# Mutations in a minibinder against Kbp

The target is the bacterial potassium binding protein Kbp.

Target sequence: MGLFKFIKNAGAKVFGPNKETRKETARVEGEINEQERQEDQKAARKLEETIRDLSLQVDGLKIDIEGDTATVKGKAKDQSTREKVVLVVGNVEGIAEVDDRMEVENKEPEAVFHTVETGDTLSKISKEHYGDANKYNEIFEANKPMLKHPDKIYPGQVLRIPARK

Starting minibinder: MSAEEERESILRELLEAMAADDDEEGERVVERVREFKEERERLGEESDEDDEFYFEIQRFLLGFDSKAFRLFMEII

Here is the predicted structure of the unmutated complex.
């Protein structure tokens, strides 16, 4: 399906801090980058508003978008909130990577983020991550409201796979 | 108009609303998605292509307008 290649096939990782090469590329195109920078700032402010409206409490929330990388800063209320912000940002059209620089006061076991590939199902992903395909509903619940039906996931979609407790 | 042509028309209108930074037009487009979905359900013609289209709309709305996004998620 060409649709999800268009949406997520912009770079290397969806999440993580390894971004030095993309930063250097962005610095080279000054004039075009000013227009792009203004558009990126507008998109970042709208995304901050969406996060706020989803009641995801992050003190000092700041999102910076440069190219297809979003950098997120602030102090999240808890680990679950931090992870949900990354999930929201990672599912925005045009974002291929999230550089999560948020703090959280009480760390808990971290979720894994998985980008859906062709042929994936929640049961298959659950088997791979939990060793038990029957735990797919925990993944489904962790990705609401982005997911409405456990059978409807699409290549390029970013899923949060909660840590087992 | 075929379902494919209608999906393309809706996406075009959404992209135009985004380019114009027109939140009210974005919300109108979401209502058009509701009408499209209801008609597909009424005719029993729901398809995987419809579902892929809803996912694409979701990704655009996340970075555009939070009210439109919330309205959209109530629809699907």
């Amino acid at each position: 399906m060409g649709l999800f290649k268009f949406i997520k096939n912009a770079g290397a990782k969806v999440f993580g801090p390894n971004k030095e090469t993309r930063k250097e590329t962005a610095r080279v195109e000054g004039e075009i980058n000013e227009q792009e920078r203004q558009e990126d700032q507008k998109a970042a402010r709208k995304l901050e508003e969406t996060i706020r409206d989803l009641s995801l409490q992050v003190d000092g929330l700041k999102i910076d978008i440069e190219g297809d990388t979003a950098t997120v800063k602030g102090k999240a209320k808890d680990q679950s909130t931090r992870e949900k912000v990354v999930l929201v940002v990672g599912n925005v059209e045009g974002i291929a990577e999230v550089d999560d620089r948020m703090e959280v006061e009480n760390k808990e076991p971290e979720a894994v983020f998985h980008t859906v590939e062709t042929g994936d199902t929640l049961s298959k992903i659950s088997k791979e991550h939990y060793g038990d395909a029957n735990k797919y509903n925990e993944i489904f619940e962790a990705n609401k409201p982005m997911l409405k039906h456990p059978d409807k996931i699409y290549p390029g979609q970013v899923l949060r796979i909660p840590a087992r407790k | 108009m075929s379902a494919e042509e209608e999906r393309e028309s809706i996406l075009r209108e959404l992209l135009e609303a985004m380019a114009a930074d027109d939140d009210e037009e974005g919300e109108r487009v979401v209502e058009r998605v509701r009408e499209f979905k209801e008609e597909r359900e009424r005719l029993g013609e729901e398809s995987d292509e419809d579902d892929e289209f809803y996912f694409e709309i979701q990704r655009f709305l996340l970075g555009f307008d939070s009210k439109a996004f919330r309205l959209f998620m109530e629809i699907i």

All structures and outcomes here are computed, so statements about binding reflect predicted interface quality and have not been tested by experiment.

## L62Y

With L62Y, the modelled interaction gets much weaker than in the starting design. Binder L62, in helix 3, lies against target N91, V92 and M146, while its backbone forms a hydrogen bond with target T50. The tyrosine variant has no reliable binding pose, so its contacts cannot be read. A plausible inference is that a rigid ring tipped with a hydroxyl fits poorly in a largely nonpolar site that accommodates leucine. The starting design remains the running best.

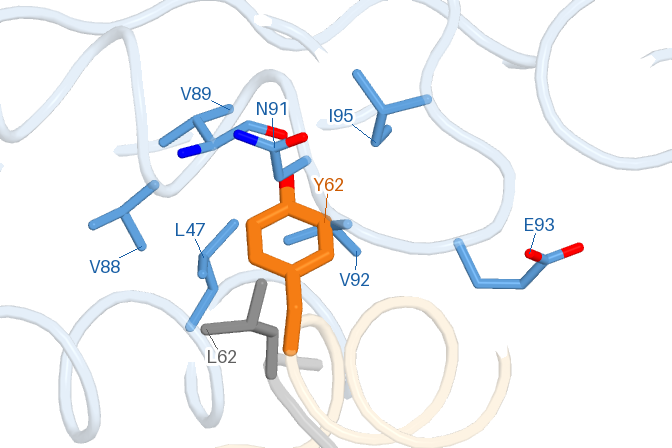
L62Y, laid onto the earlier design's pose near target V88, N91 and V92, with the old side chain in gray, the new one in orange and target residues in blue. The close-ups each come from a single predicted structure, whose polar contacts are dashed; the discussion ignores those that don't recur across predictions.

## F55G/Q58M

The double mutation F55G/Q58M ranks far lower than the running best. Both positions are in binder helix 3. F55 rests on target Y154 and Q157, and Q58 lies against target M146 and hydrogen-bonds to its backbone. Glycine removes the aromatic surface and tends to destabilize a helix, while methionine cannot replace the hydrogen bonding of an amide. Either could explain why the variant cannot be placed on the target with confidence, and their effects cannot be separated here. Neither is kept.

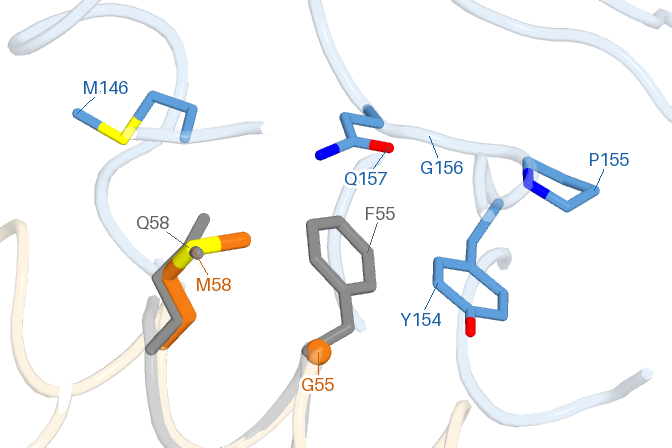
F55G/Q58M, laid onto the earlier design's pose, with target M146, Y154 and Q157.

## F55M

F55M on its own is predicted to be deleterious. Methionine is hydrophobic and well suited to a helix, yet the binding pose becomes uncertain once it replaces the ring that meets target Y154 and Q157. This suggests that hydrophobicity is not enough, and that the broad, flat face of phenylalanine matters beside the target's tyrosine. F55 stays.

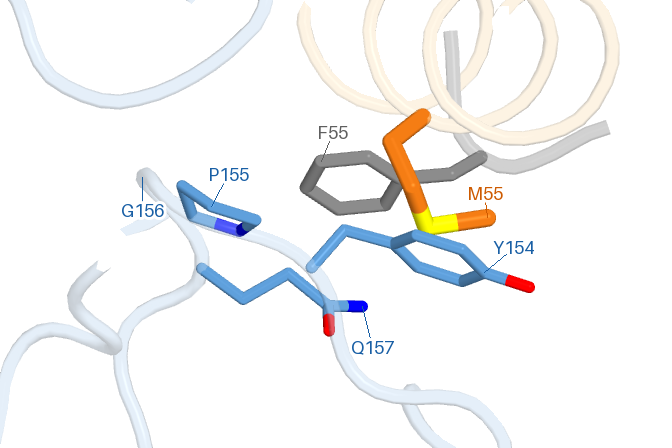
F55M beside target Y154, P155, G156 and Q157.

## L62V

L62V weakens the modelled interaction and is set aside. No dependable pose emerges to compare with leucine's packing on target N91, V92 and M146. Valine is shorter and branches close to the backbone, so it may both underfill the site and sit less comfortably in helix 3. Taken with the tyrosine variant, this points to a requirement for a particular size and shape.

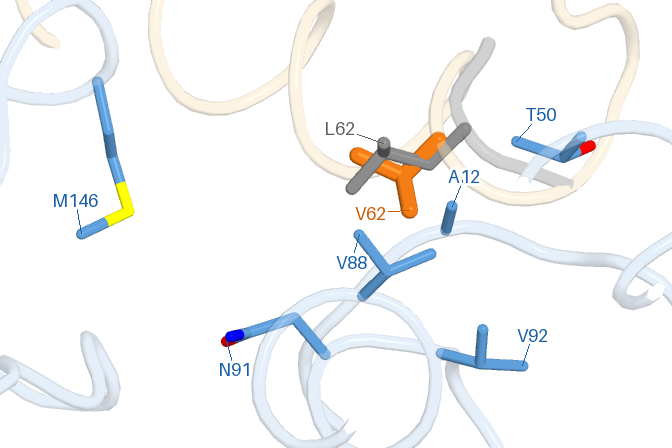
L62V among target T50, V88, N91, V92 and M146.

## F60H

F60H ranks far higher than the starting design. This helix 3 position packs against target E93 both before and after the mutation, so the contacts alone do not explain the gain. Histidine may simply be a better neighbor for a carboxylate, since it keeps a flat ring while adding polarity, although no new hydrogen bond or salt bridge is seen. The F60H variant becomes the running best.

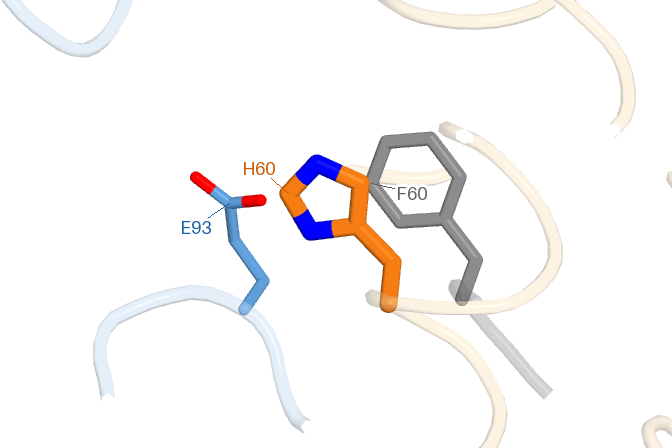
F60H next to target E93.

## L11R

Added to the F60H design, L11R is predicted to be neutral. Neither leucine nor arginine at this position in binder helix 1 makes sustained contact with the target, which probably explains why so large a chemical change matters so little. The running best keeps L11.

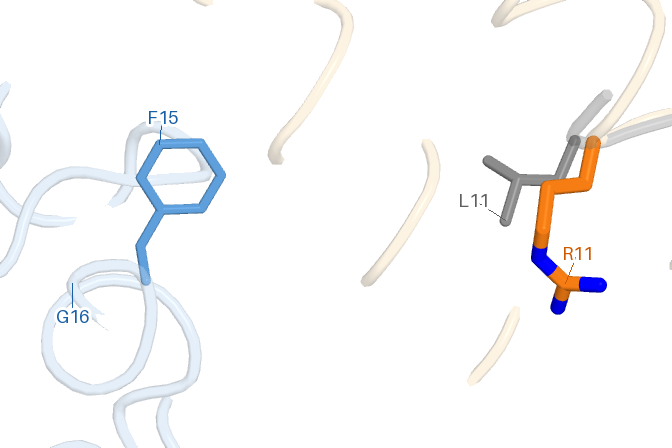
L11R, with target F15 and G16.

## Q58R

The modelled interaction gets much weaker with Q58R, and the binder's placement becomes unreliable. The original glutamine both touches target M146 and hydrogen-bonds to its backbone. Arginine can donate hydrogen bonds too, but it is longer and charged, and probably cannot present a donor in the same place. This variant shows that changing Q58 is costly even with F55 intact, and the glutamine is retained.

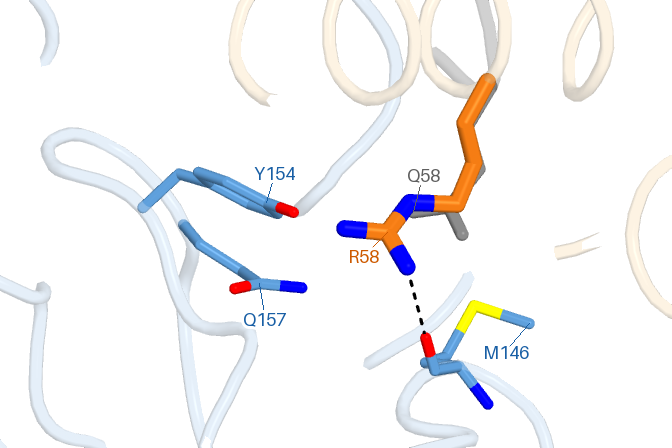
Q58R near target M146, Y154 and Q157.

## S66D

S66D is predicted to be strongly deleterious. Binder S66, in helix 4, sits against target T50 and D53 and forms a hydrogen bond with D53. The aspartate variant yields no trustworthy pose. The likely cause is that a small hydrogen-bond donor gives way to a carboxylate, which would be repelled by target D53 and perhaps by nearby target E49. The running best is unchanged.

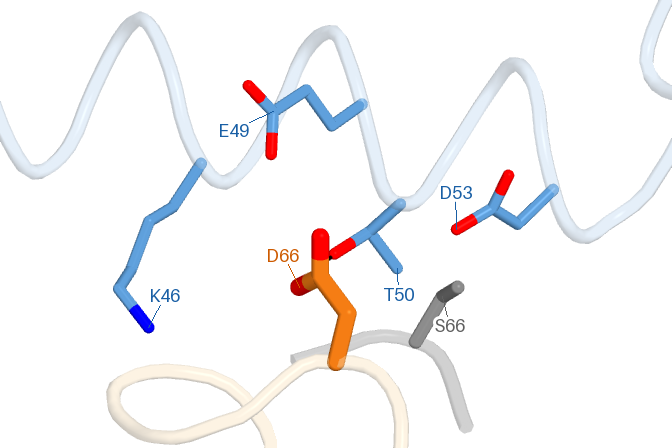
S66D facing target K46, E49, T50 and D53.

## R7Q/F64L

Together, R7Q and F64L rank far below the running best. Position 7, in binder helix 1, has no lasting target contact as either residue, and position 64, in helix 3, only grazes target K46 as either phenylalanine or leucine. The visible loss lies elsewhere, in the salt bridge between binder D23 and target K46. The mutations may disturb the binder's own packing and shift D23, but the contacts do not reveal which is responsible. Both are dropped.

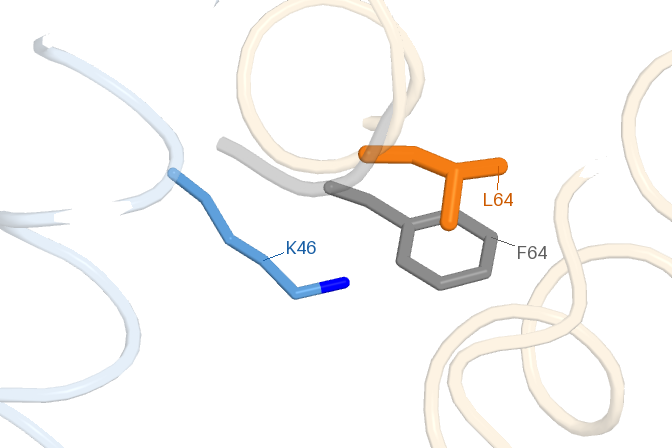
The F64L mutation of the R7Q/F64L variant, beside target K46.

## D51Y

D51Y makes the modelled interaction stronger. In binder helix 3, D51 packs against target K152 and Y154 and forms a salt bridge with K152. Tyrosine gives up the salt bridge but keeps both neighbors. Its ring presumably offers more surface to the lysine's aliphatic chain and the target's tyrosine, which may outweigh a charge pair weakened by water.

The surroundings also adjust: binder D48 now packs on target Y154 and binder L11 reaches target G16, while binder F55 loses contact with Y154. D51Y joins F60H in the running best.

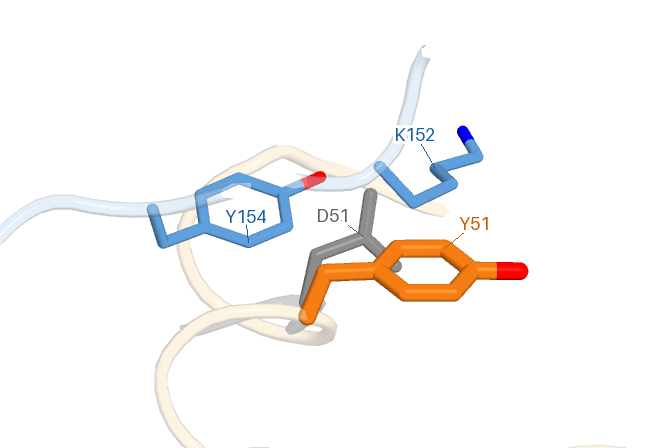
D51Y against target K152 and Y154.

## E25A/G63K

The pair E25A/G63K is predicted to be beneficial. Position 25, in binder helix 2, stays clear of the target before and after. In helix 3, G63 only brushes target A43 and K46, whereas K63 lies along target A43 and V92 and hydrogen-bonds to the backbone of target E93. Binder F55 also regains target Y154 while losing touch with target G156.

Lysine seems suited to this spot, with a nonpolar stem for packing and an amino group for the backbone carbonyl. It is the more obvious source of the gain, but neither mutation is tested alone, so the credit belongs to the pair. Both are carried into the running best.

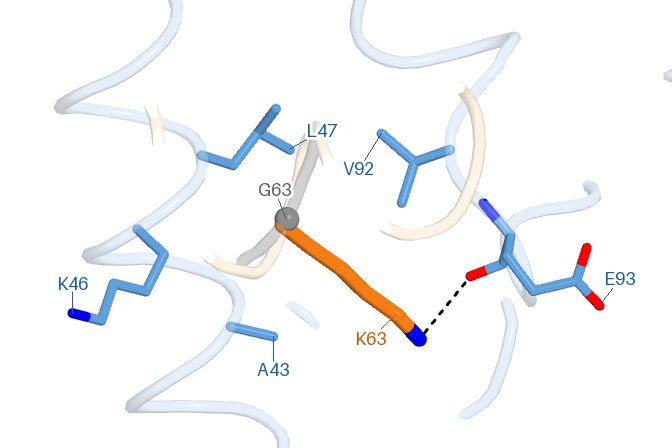
The G63K mutation of the E25A/G63K variant, with target A43, K46, V92 and E93.

## F69K

F69K ranks far lower and is discarded. In the running best, this helix 4 phenylalanine covers target T50 and L54, and with lysine there the complex has no well-defined pose. Although acidic target residues lie nearby, the surface the ring actually touches is largely nonpolar. A slender, charged side chain probably covers it poorly and is costly to remove from water.

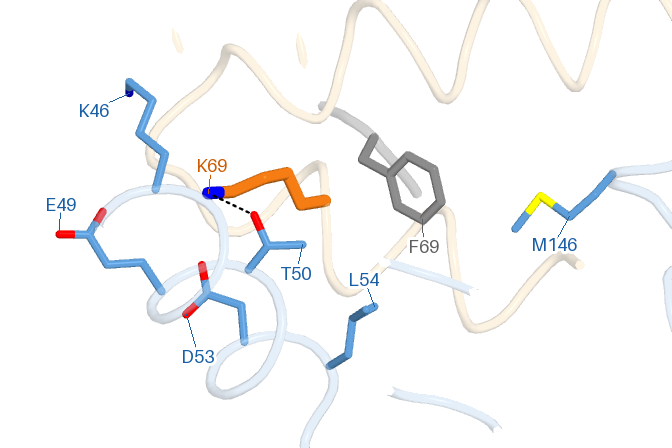
F69K near target T50, D53, L54 and M146.

## D48L

With D48L, the modelled interaction weakens sharply. Binder D48, in helix 3, both packs against target Y154 and forms a hydrogen bond with it. Leucine preserves the packing but cannot make the bond. Binder F55 also loses Y154, and the backbone hydrogen bond between binder M73 and target K148 disappears. These wider losses suggest that the polar contact helps hold the binder in register along this target loop. D48 stays.

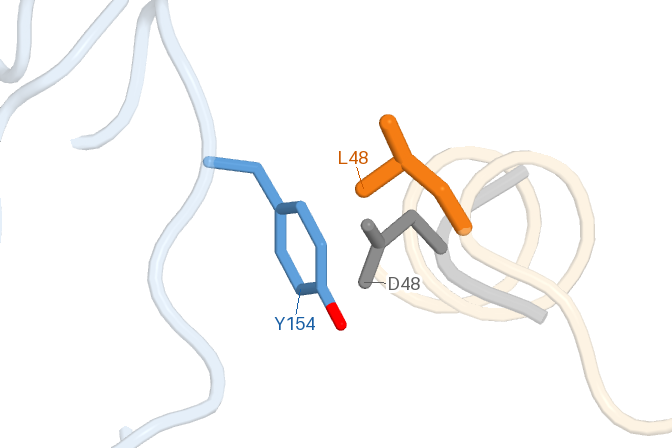
D48L beside target Y154.

## D48S

D48S also ranks lower than the running best, though by less than D48L. Serine is polar, but it hardly reaches target Y154, and the aspartate's hydrogen bond is gone. Both replacements fit the inference that this position needs a hydrogen-bonding group with enough reach: leucine has the length without the polarity, and serine the polarity without the length. The aspartate is again retained.

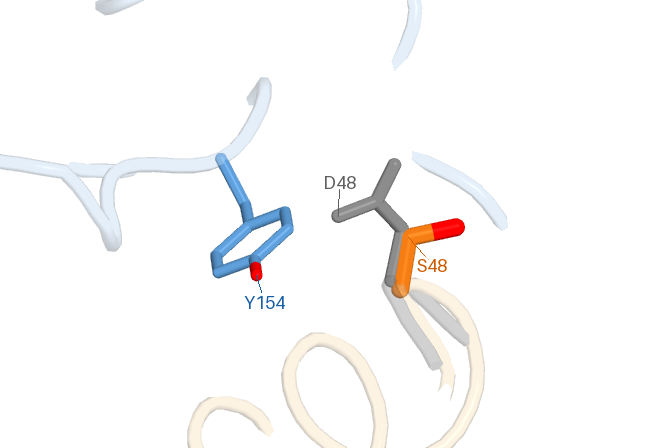
D48S beside target Y154.

## L62F

L62F is predicted to be strongly deleterious. Phenylalanine keeps the backbone hydrogen bond to target T50 and the packing on target N91 and V92, but it touches target V88 in place of M146. Binder Q58 loses both its packing and its hydrogen bond with M146, and binder S66 no longer rests on T50. The ring appears to enter the site at the expense of the neighboring contacts. Because it has no hydroxyl, bulk and shape may account for the tyrosine result as well. L62 is kept.

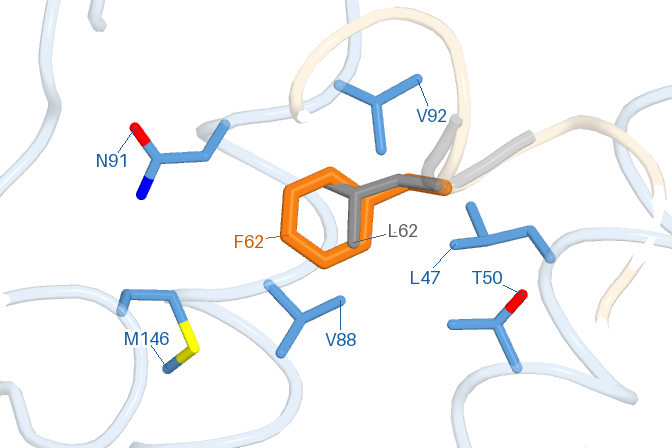
L62F among target T50, V88, N91, V92 and M146.

## The final design

The best design overall carries E25A/D51Y/F60H/G63K. It ranks far higher than the start, and its interface is predicted with confidence.

Final sequence: MSAEEERESILRELLEAMAADDDEAGERVVERVREFKEERERLGEESDEDYEFYFEIQRHLLKFDSKAFRLFMEII

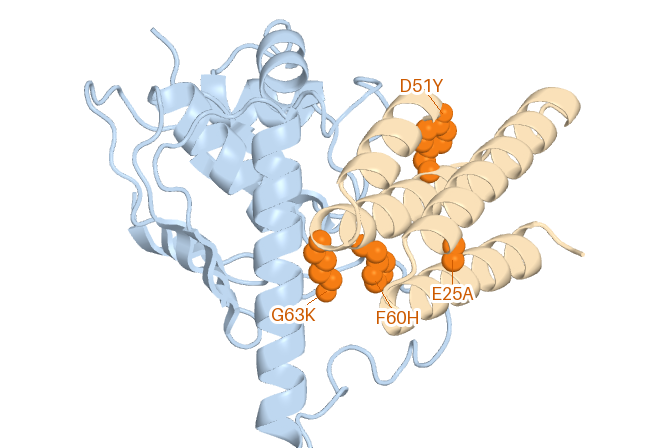
The whole final complex, with the target in pale blue, the binder in pale orange and the side chains that differ from the start as orange spheres.

## What Kbp wants from a binder

The predictions favor an interface carried by binder helices 3 and 4. At its center, they prefer leucine at position 62, against target N91, V92 and M146, and glutamine at 58 to hydrogen-bond with the M146 backbone. Around target Y154, they favor aromatic rings at binder positions 51 and 55 and a hydrogen-bonding aspartate at 48.

Near target E93, the favored binder residues are histidine at 60 and lysine at 63, the latter supported only in combination with E25A. Binder R59 keeps its salt bridge to E93, and binder E52, F53 and E56 gather around target F15 in the final model, but none of these is tested by mutation. In helix 4, the predictions favor a small donor such as serine at 66, facing target D53, and a hydrophobic ring at 69, over target T50 and L54.

The changes they disfavor are an aromatic or shorter side chain at binder position 62, arginine at 58, loss of the ring at 55, an acid at 66, lysine at 69, and replacements at 48 that give up the hydrogen bond. The R7Q/F64L result adds a caution: even residues with little or no target contact may be needed to maintain the predicted interface.